# Editing a minibinder against a uracil-DNA glycosylase family protein

Our target is a uracil-DNA glycosylase family protein from Gammaproteobacteria. The site is an exposed strand flanked by helices and loops, which a 64-residue binder meets with two helices and a strand. All structures and binding effects here are computed rather than measured.

Target sequence: MALSPALRTRFRALAAQTDGIDTAAYAACGKDPLDPIIGLGRRDARVCILGRDPGRSEVEHGEPFVGSGGQLVRKALYRHLHDGTEMPHFAAGLEAGRVAFWLNTVPYKPVGNKAWSMPVKRRFHPLMRHLLLEQWCGHEILTLGRVIHSRACPAVIARACGKEEGGSGRPSTPER

Starting binder: DEDDEEMYEFDKEMLGNVELLTRDSEDEDEEAIADRRATLRIAREVREASGDYSVKVLRFDKSQ

The two are predicted to dock like this:
């Protein structure tokens, strides 16, 4: 289900009042920093993926959850839907993702690698909660936390770091 | 682990009534149990691949 014009206008107005949107990254991709990166999905999706802030890849594609962290979820969904077969390419991940409902806590890329502050997240809560209540019928949410990115393969990082990178970074930038 | 608790409390603040799911529910029908197992497996795969063990599966109660 696409975002209604009225909701898009509300997102754009709130974004205009929000400091810290990475306008340079949007400009570099020829994208409008007031446009929300909203995925959503089918009303009858069995699971909602609720995750951290969009990164550069999400801005470039105008699509949420297409960076390194999001690809991990899409790969897992693909394996589930295809009897353990590995996801062969980017488009297969998008197709597998159609079974889920996708939402960020704030649908705009923050400057740098910083996560959005709690005050900013709270300003977006009413709109994001509205989407969950009005556009999705499911009850199970997979929440994504901090994702370690850009150093080595995720399995190597997990083994090396013992689960935490140190610091609170939300890896929303897949090309790091 | 303090950051994990803050993230969970934030999820509860945004979502309202939630229940943390860590294993199968024995009181649901076979299809619902299979769906929950799939979601928990996906969450485990994401945790292992990313190193992010704050990934959670929540039941969101929309009945308020």
């Amino acid at each position: 289900m696409a975002l209604s014009p009225a909701l898009r206008t509300r997102f754009r107005a709130l974004a205009a009042q929000t400091d810290g949107i990475d306008t340079a990254a949007y400009a570099a991709c020829g994208k409008d920093p007031l446009d929300p990166i909203i995925g959503l999905g089918r009303r009858d999706a069995r699971v909602c993926i609720l995750g951290r802030d969009p990164g550069r890849s999400e801005v470039e594609h105008g699509e949420p959850f297409v960076g390194s962290g999001g690809q991990l979820v899409r790969k897992a969904l693909y394996r589930h839907l295809h009897d353990g077969t590995e996801m062969p390419h980017f488009a297969a991940g998008l197709e597998a993702g159609r079974v889920a409902f996708w939402l960020n806590t704030v649908p705009y890329k923050p400057v740098g690698n910083k996560a959005w502050s709690m005050p900013v997240k709270r300003r977006f809560h009413p709109l994001m909660r509205h989407l969950l209540l009005e556009q999705w019928c499911g009850h199970e949410i997979l929440t994504l936390g901090r994702v370690i990115h850009s150093r080595a393969c995720p399995a190597v990082i997990a083994r090396a770091c013992g689960k935490e990178e140190g610091g609170s970074g939300r890896p929303s930038t897949p090309e790091r | 682990d303090e950051d994990d608790e803050e993230m969970y409390e934030f999820d509860k603040e945004m979502l309202g009534n939630v229940e943390l799911l860590t294993r199968d529910s024995e009181d649901e029908d076979e299809e619902a149990i299979a769906d929950r197992r799939a979601t928990l497996r996906i969450a485990r795969e994401v945790r292992e691949a990313s190193g992010d063990y704050s990934v959670k599966v929540l039941r969101f109660d929309k009945s308020q």

Each mutant is made from the template, our best binder so far. Edited residues always belong to the binder.

## Phe10 to Asp, Arg41 to Ser, Ser50 to Phe

Problem: Compared with the template, does this mutant have improved binding?

Solution: No, predicted binding declines. In the first helix, Phe10 rests against target Thr105, Met118, Lys121 and His125. Aspartate keeps Met118 and pairs with Lys121, but loses the others. Phe50 gains target Gly69 and Leu72, perhaps too little to offset the missing ring. The template stays.

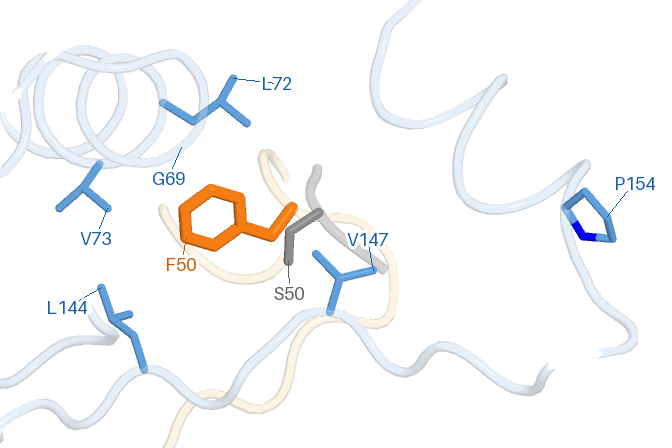
Ser50 to Phe near target Gly69 and Leu72, with the old side chain gray, the new orange and target residues blue. In every panel, a dashed line is a polar contact in that particular model; the text counts only contacts that most of the models share.

## Leu15 to Phe, Asp52 to Leu, Lys62 to Phe

Problem: Are these edits favourable or unfavourable for binding?

Solution: Unfavourable in the prediction, so we discard them. Lys62 hydrogen-bonds to the backbone of target Leu132, Trp136 and Gly138, which a phenyl ring cannot do. Phe15 loses a backbone bond to target Arg129, and Leu52 exchanges bonds to target Gly145 and Arg146 for one to Val147. Any of these may contribute.

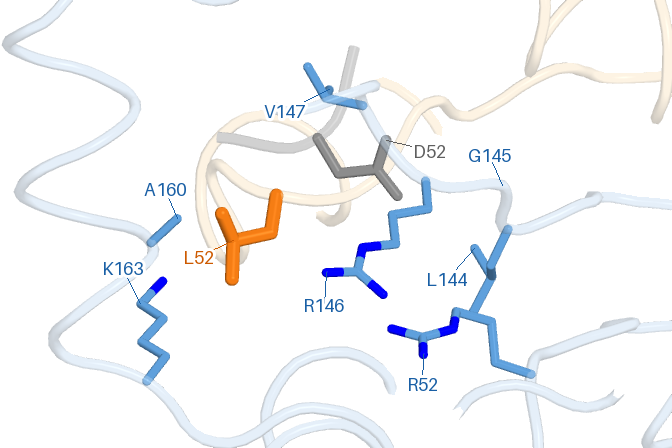
Asp52 to Leu beside target Gly145, Arg146 and Val147.

## Met14 to Gln, Asp52 to Trp

Problem: Does this mutant bind more tightly or more loosely than the template?

Solution: Neither; it is predicted to bind about as well. Gln14 gives up target Met128 but hydrogen-bonds to His125, possibly a fair exchange. In the binder's loop, Trp52 still touches target Arg146 as the pose shifts. We keep the template.

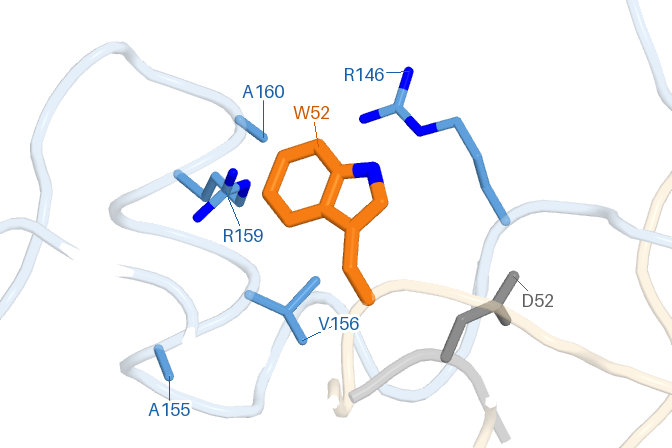
Asp52 to Trp near target Arg146, with the old binder overlaid on the new pose.

## Asp52 to Gly, Lys56 to Asn, Arg59 to Tyr

Problem: Is this mutant a stronger binder than the template?

Solution: No, it is modelled as equivalent and set aside. Gly52 sheds nearly all the aspartate's contacts, while Tyr59 meets target His139. Asn56 preserves strand pairing with target Thr143, plausibly because that bond uses only backbone atoms.

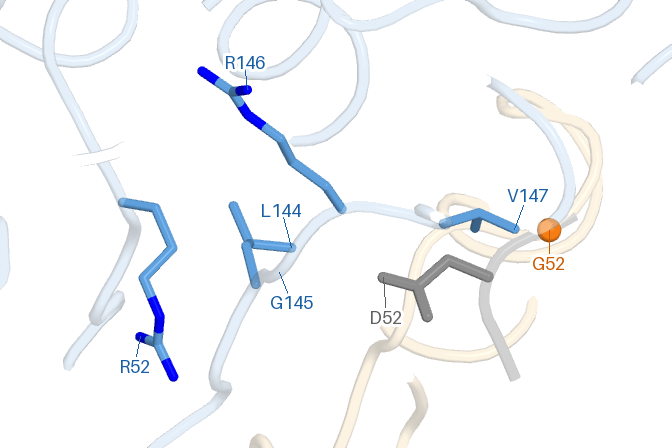
Asp52 to Gly beside target Gly145, Arg146 and Val147.

## Asp11 to Leu, Leu15 to Glu, Phe60 to Leu

Problem: Can you tell me whether binding improves here?

Solution: No, predicted binding is on a par, and the template stands. Leu11 picks up target Leu50 and Ile141, just as Glu15 abandons them for a salt bridge with target Arg129, so the effects may cancel. Leu60 retains the phenylalanine's hydrophobic partners.

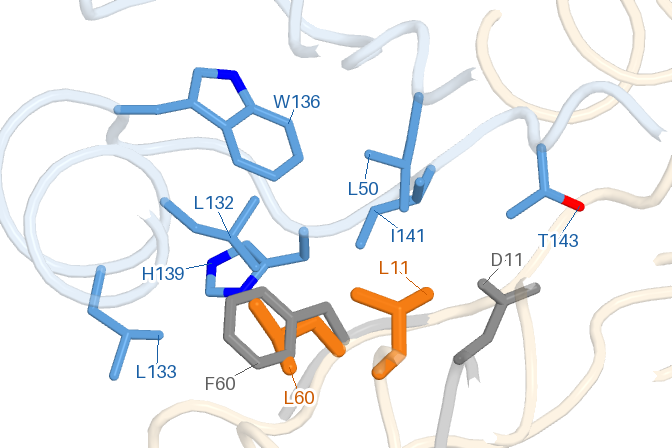
Phe60 to Leu and Asp11 to Leu among target Leu50, Leu132, Leu133 and Ile141.

## Asp35 to Pro, Ala43 to Pro

Problem: Are prolines at 35 and 43 favourable or unfavourable?

Solution: Strongly unfavourable, the prediction says, and we drop them. In the template, Asp35 pairs with target Arg46 and Ala43 touches target Leu142. The mutant cannot be placed reliably. Proline lacks a backbone amide hydrogen, so these edits probably disrupt the second helix.

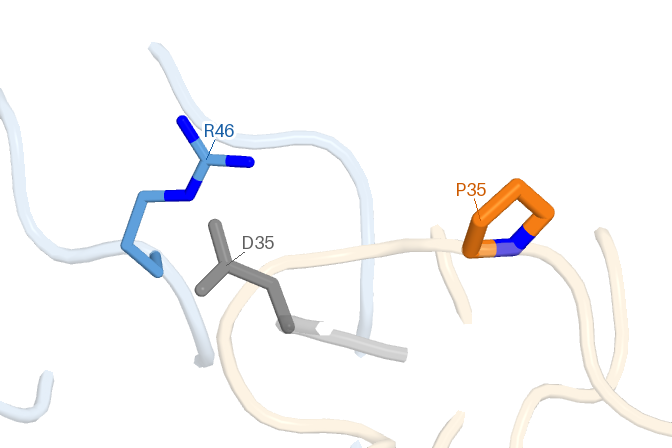
Asp35 to Pro near target Arg46, with the mutant overlaid on the template's pose.

## Arg36 to Glu, Ser50 to Asn

Problem: Would you expect tighter or looser binding than the template's?

Solution: Neither; computed binding is about the same. Glu36 replaces a salt bridge to target Glu140 with a like charge, and Asn50 only grazes target Leu72. Binder Thr39 hydrogen-bonds to Glu140 in the shifted pose, perhaps compensating. Neither edit is kept.

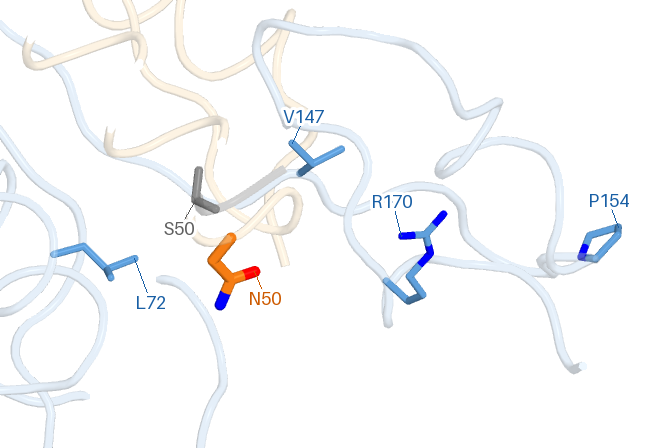
Ser50 to Asn near target Leu72 and Val147.

## Asp3 to Ala, Phe10 to Trp

Problem: Do Ala3 and Trp10 make a stronger binder?

Solution: No, an equivalent one by prediction. Trp10 keeps the phenylalanine's partners, adds target Leu50 and hydrogen-bonds to target His125, while Ala3 hardly engages. Losses elsewhere along the first helix may offset those gains. The template is unchanged.

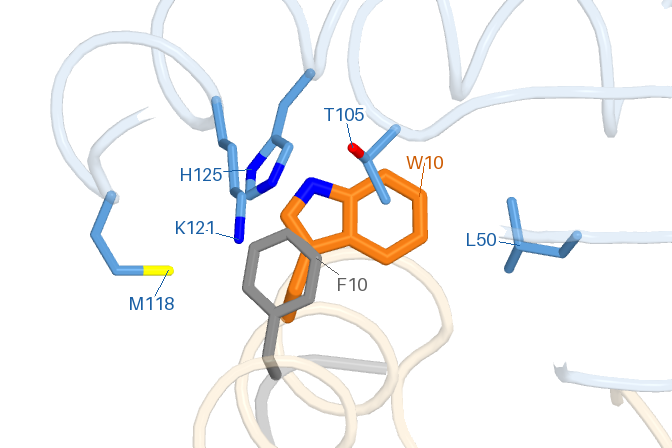
Phe10 to Trp among target Leu50, Thr105, Met118, Lys121 and His125.

## Asp1 to Pro, Ile42 to Pro, Glu48 to Arg

Problem: Does this version improve on the template?

Solution: No, predicted binding declines sharply, and we discard it. No dependable complex emerges. Asp1 and Glu48 have no steady partners in the template, whereas Ile42 nestles against target Ala76, His80 and Leu142. A proline there, within the second helix, is the likeliest cause, though it is not tested alone.

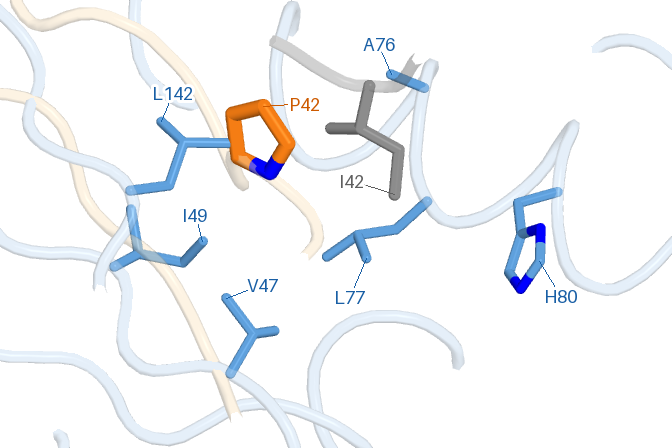
Ile42 to Pro near target Ala76, His80 and Leu142, with the mutant overlaid on the template's pose.

## Asp35 to Leu, Thr39 to Leu

Problem: Are leucines at 35 and 39 favourable or unfavourable?

Solution: Favourable, as modelled. Leu35 surrenders the salt bridge to target Arg46 but still lies against it, and both leucines settle onto target Val47 and Glu140, which Thr39 only brushes. One helical turn apart, they probably bury this patch together. This mutant becomes the template.

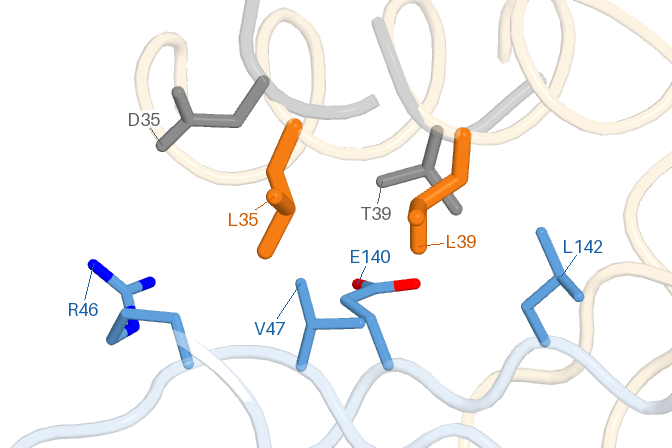
Asp35 to Leu and Thr39 to Leu beside target Arg46, Val47 and Glu140.

## Arg41 to Glu, Asp52 to Trp

Problem: With Glu41 and Trp52, is binding tighter or looser?

Solution: Neither; predicted affinity is similar, so the template stays. Glu41 loses the arginine's hydrogen bond to target His80. Trp52 keeps a backbone bond to target Val147 and adds contact with Arg146. Neither side chain appears decisive.

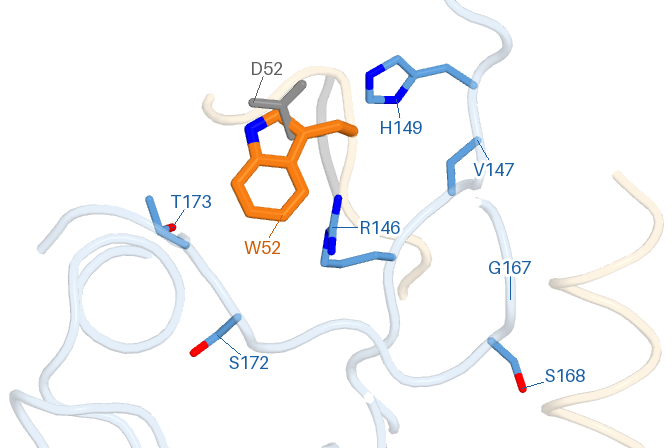
Asp52 to Trp beside target Arg146 and Val147.

## Asp11 to Tyr

Problem: Is the Asp11 to Tyr mutant a stronger binder than the template?

Solution: Yes, it is predicted to be stronger. Asp11 scarcely reaches the target. Tyrosine lies against target Leu50, Thr105, Thr143 and Leu144, and hydrogen-bonds to the backbone of both leucines. Its ring probably fills this uncharged surface better than a short carboxylate. We carry this edit forward.

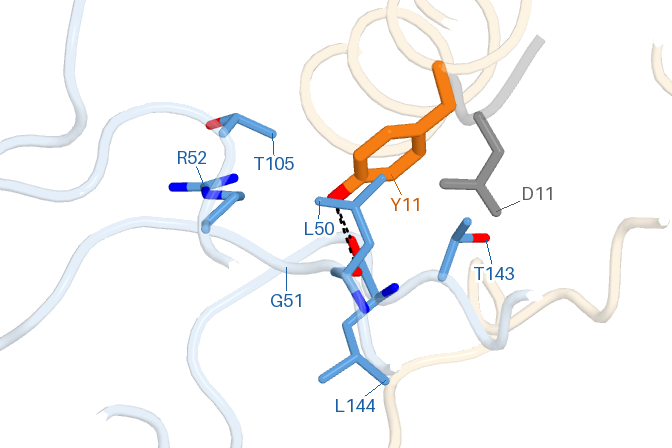
Asp11 to Tyr among target Leu50, Thr105, Thr143 and Leu144.

## Tyr11 to His, Met14 to Tyr, Glu48 to Gly

Problem: Against the template, has binding improved?

Solution: No, computed binding declines, and we keep the template. The smaller His11 loses the tyrosine's hydrogen bonds and its reach to target Thr143 and Leu144. Tyr14 loses target Leu50 and Met128. Gly48 has no steady partner but may loosen the second helix; we cannot separate these effects.

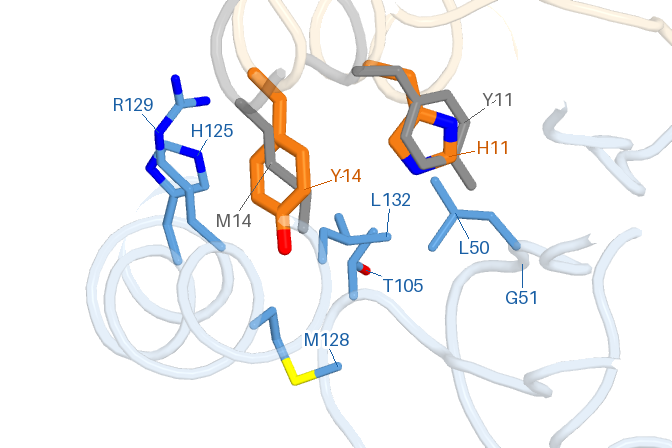
Tyr11 to His and Met14 to Tyr near target Leu50, Thr105 and His125.

## Met14 to Gly, Leu15 to Ile, Arg41 to Leu

Problem: Would you call this combination favourable or unfavourable?

Solution: Highly unfavourable for predicted binding, so it is dropped. Gly14 removes the side chain covering target Leu50, His125 and Met128, and may destabilise the first helix. Ile15 moves from target Ile141 to Leu132, while Leu41 stays unengaged. Glycine is the chief suspect, without being isolated.

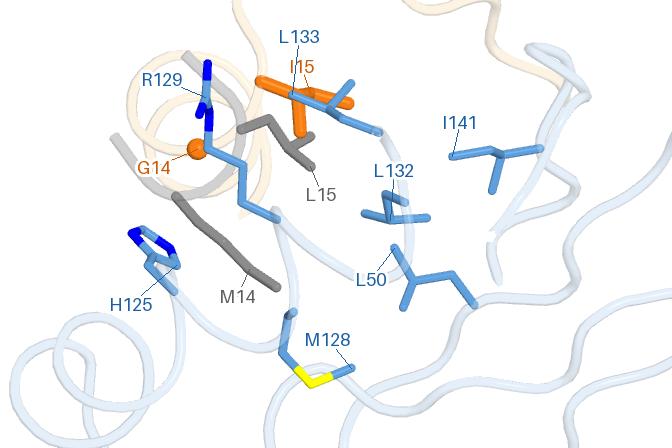
Met14 to Gly and Leu15 to Ile near target His125, Met128 and Leu132.

## Glu31 to Asp, Arg41 to Glu

Problem: Do Asp31 and Glu41 tighten or loosen binding?

Solution: Neither; the modelled affinity is much the same, and the template stands. The shorter Asp31 loses a salt bridge to target Arg46, and Glu41 finds no steady partner. Binder Tyr11 also loses its hydrogen bonds, suggesting that its packing matters more.

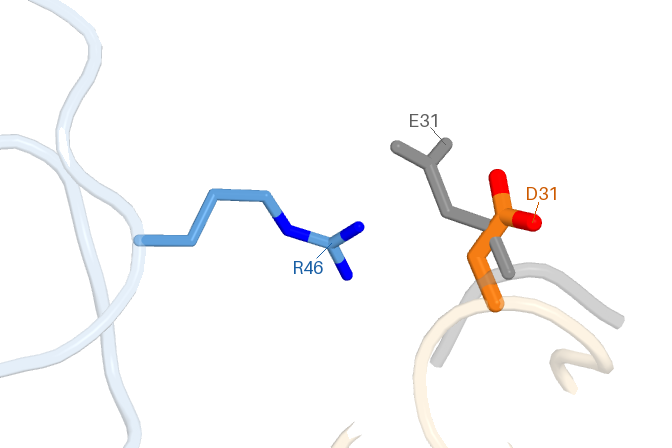
Glu31 to Asp beside target Arg46.

## Gly51 to Ser, Tyr53 to Ile, Lys56 to Leu

Problem: Is this mutant stronger than the template?

Solution: Yes, stronger by prediction, and we adopt it. Ile53, a residue well suited to strands, meets target Leu144 where tyrosine has no steady contact. Leu56 stays paired with target Thr143, and Ser51 skims target Val147. The pose shifts, bringing the binder's N-terminus against target Val147, His149 and Arg151. No single edit can take the credit.

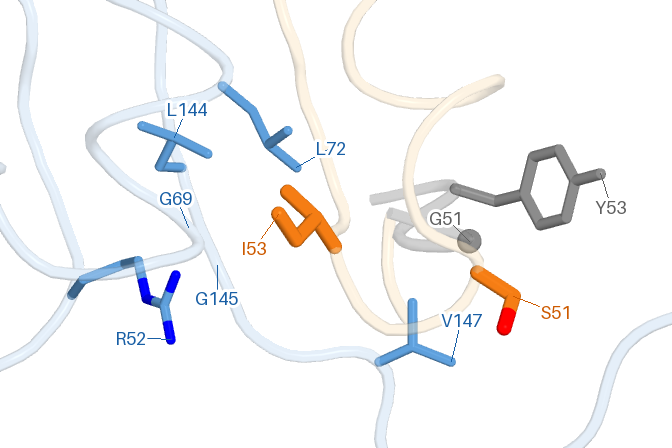
Tyr53 to Ile and Gly51 to Ser near target Leu144 and Val147, with the old binder overlaid on the new pose.

## What this target wants

The best design, predicted to bind far better than the start, carries Asp11 to Tyr, Asp35 to Leu, Thr39 to Leu, Gly51 to Ser, Tyr53 to Ile and Lys56 to Leu.

Final binder: DEDDEEMYEFYKEMLGNVELLTRDSEDEDEEAIALRRALLRIAREVREASSDISVLVLRFDKSQ

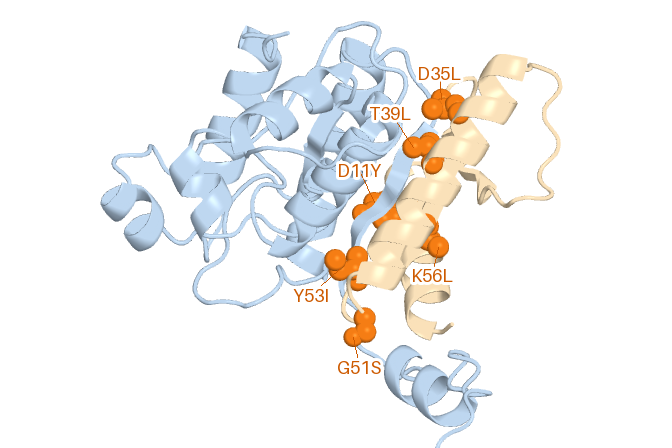
The final complex, with the target pale blue, the binder pale orange and side chains that differ from the start as orange spheres.

On the binder's first helix, the predictions favour an aromatic at 10, tyrosine at 11 and a long, flexible side chain such as methionine at 14, together covering target Leu50, Thr105 and His125. On the second, they favour leucines at 35 and 39 over target Val47, with Ile42 retained against target Ala76 and Leu142.

The favoured binder strand pairs its backbone with target His139, Ile141, Thr143 and Gly145, carries hydrophobic side chains at 53 and 60, and leads into a hydrogen-bond donor, Lys62. Binder positions 41 and 52 appear tolerant, and several salt bridges seem dispensable. Though the evidence comes from combined edits, the predictions argue against proline in the second helix, glycine at 14 and aspartate at 10.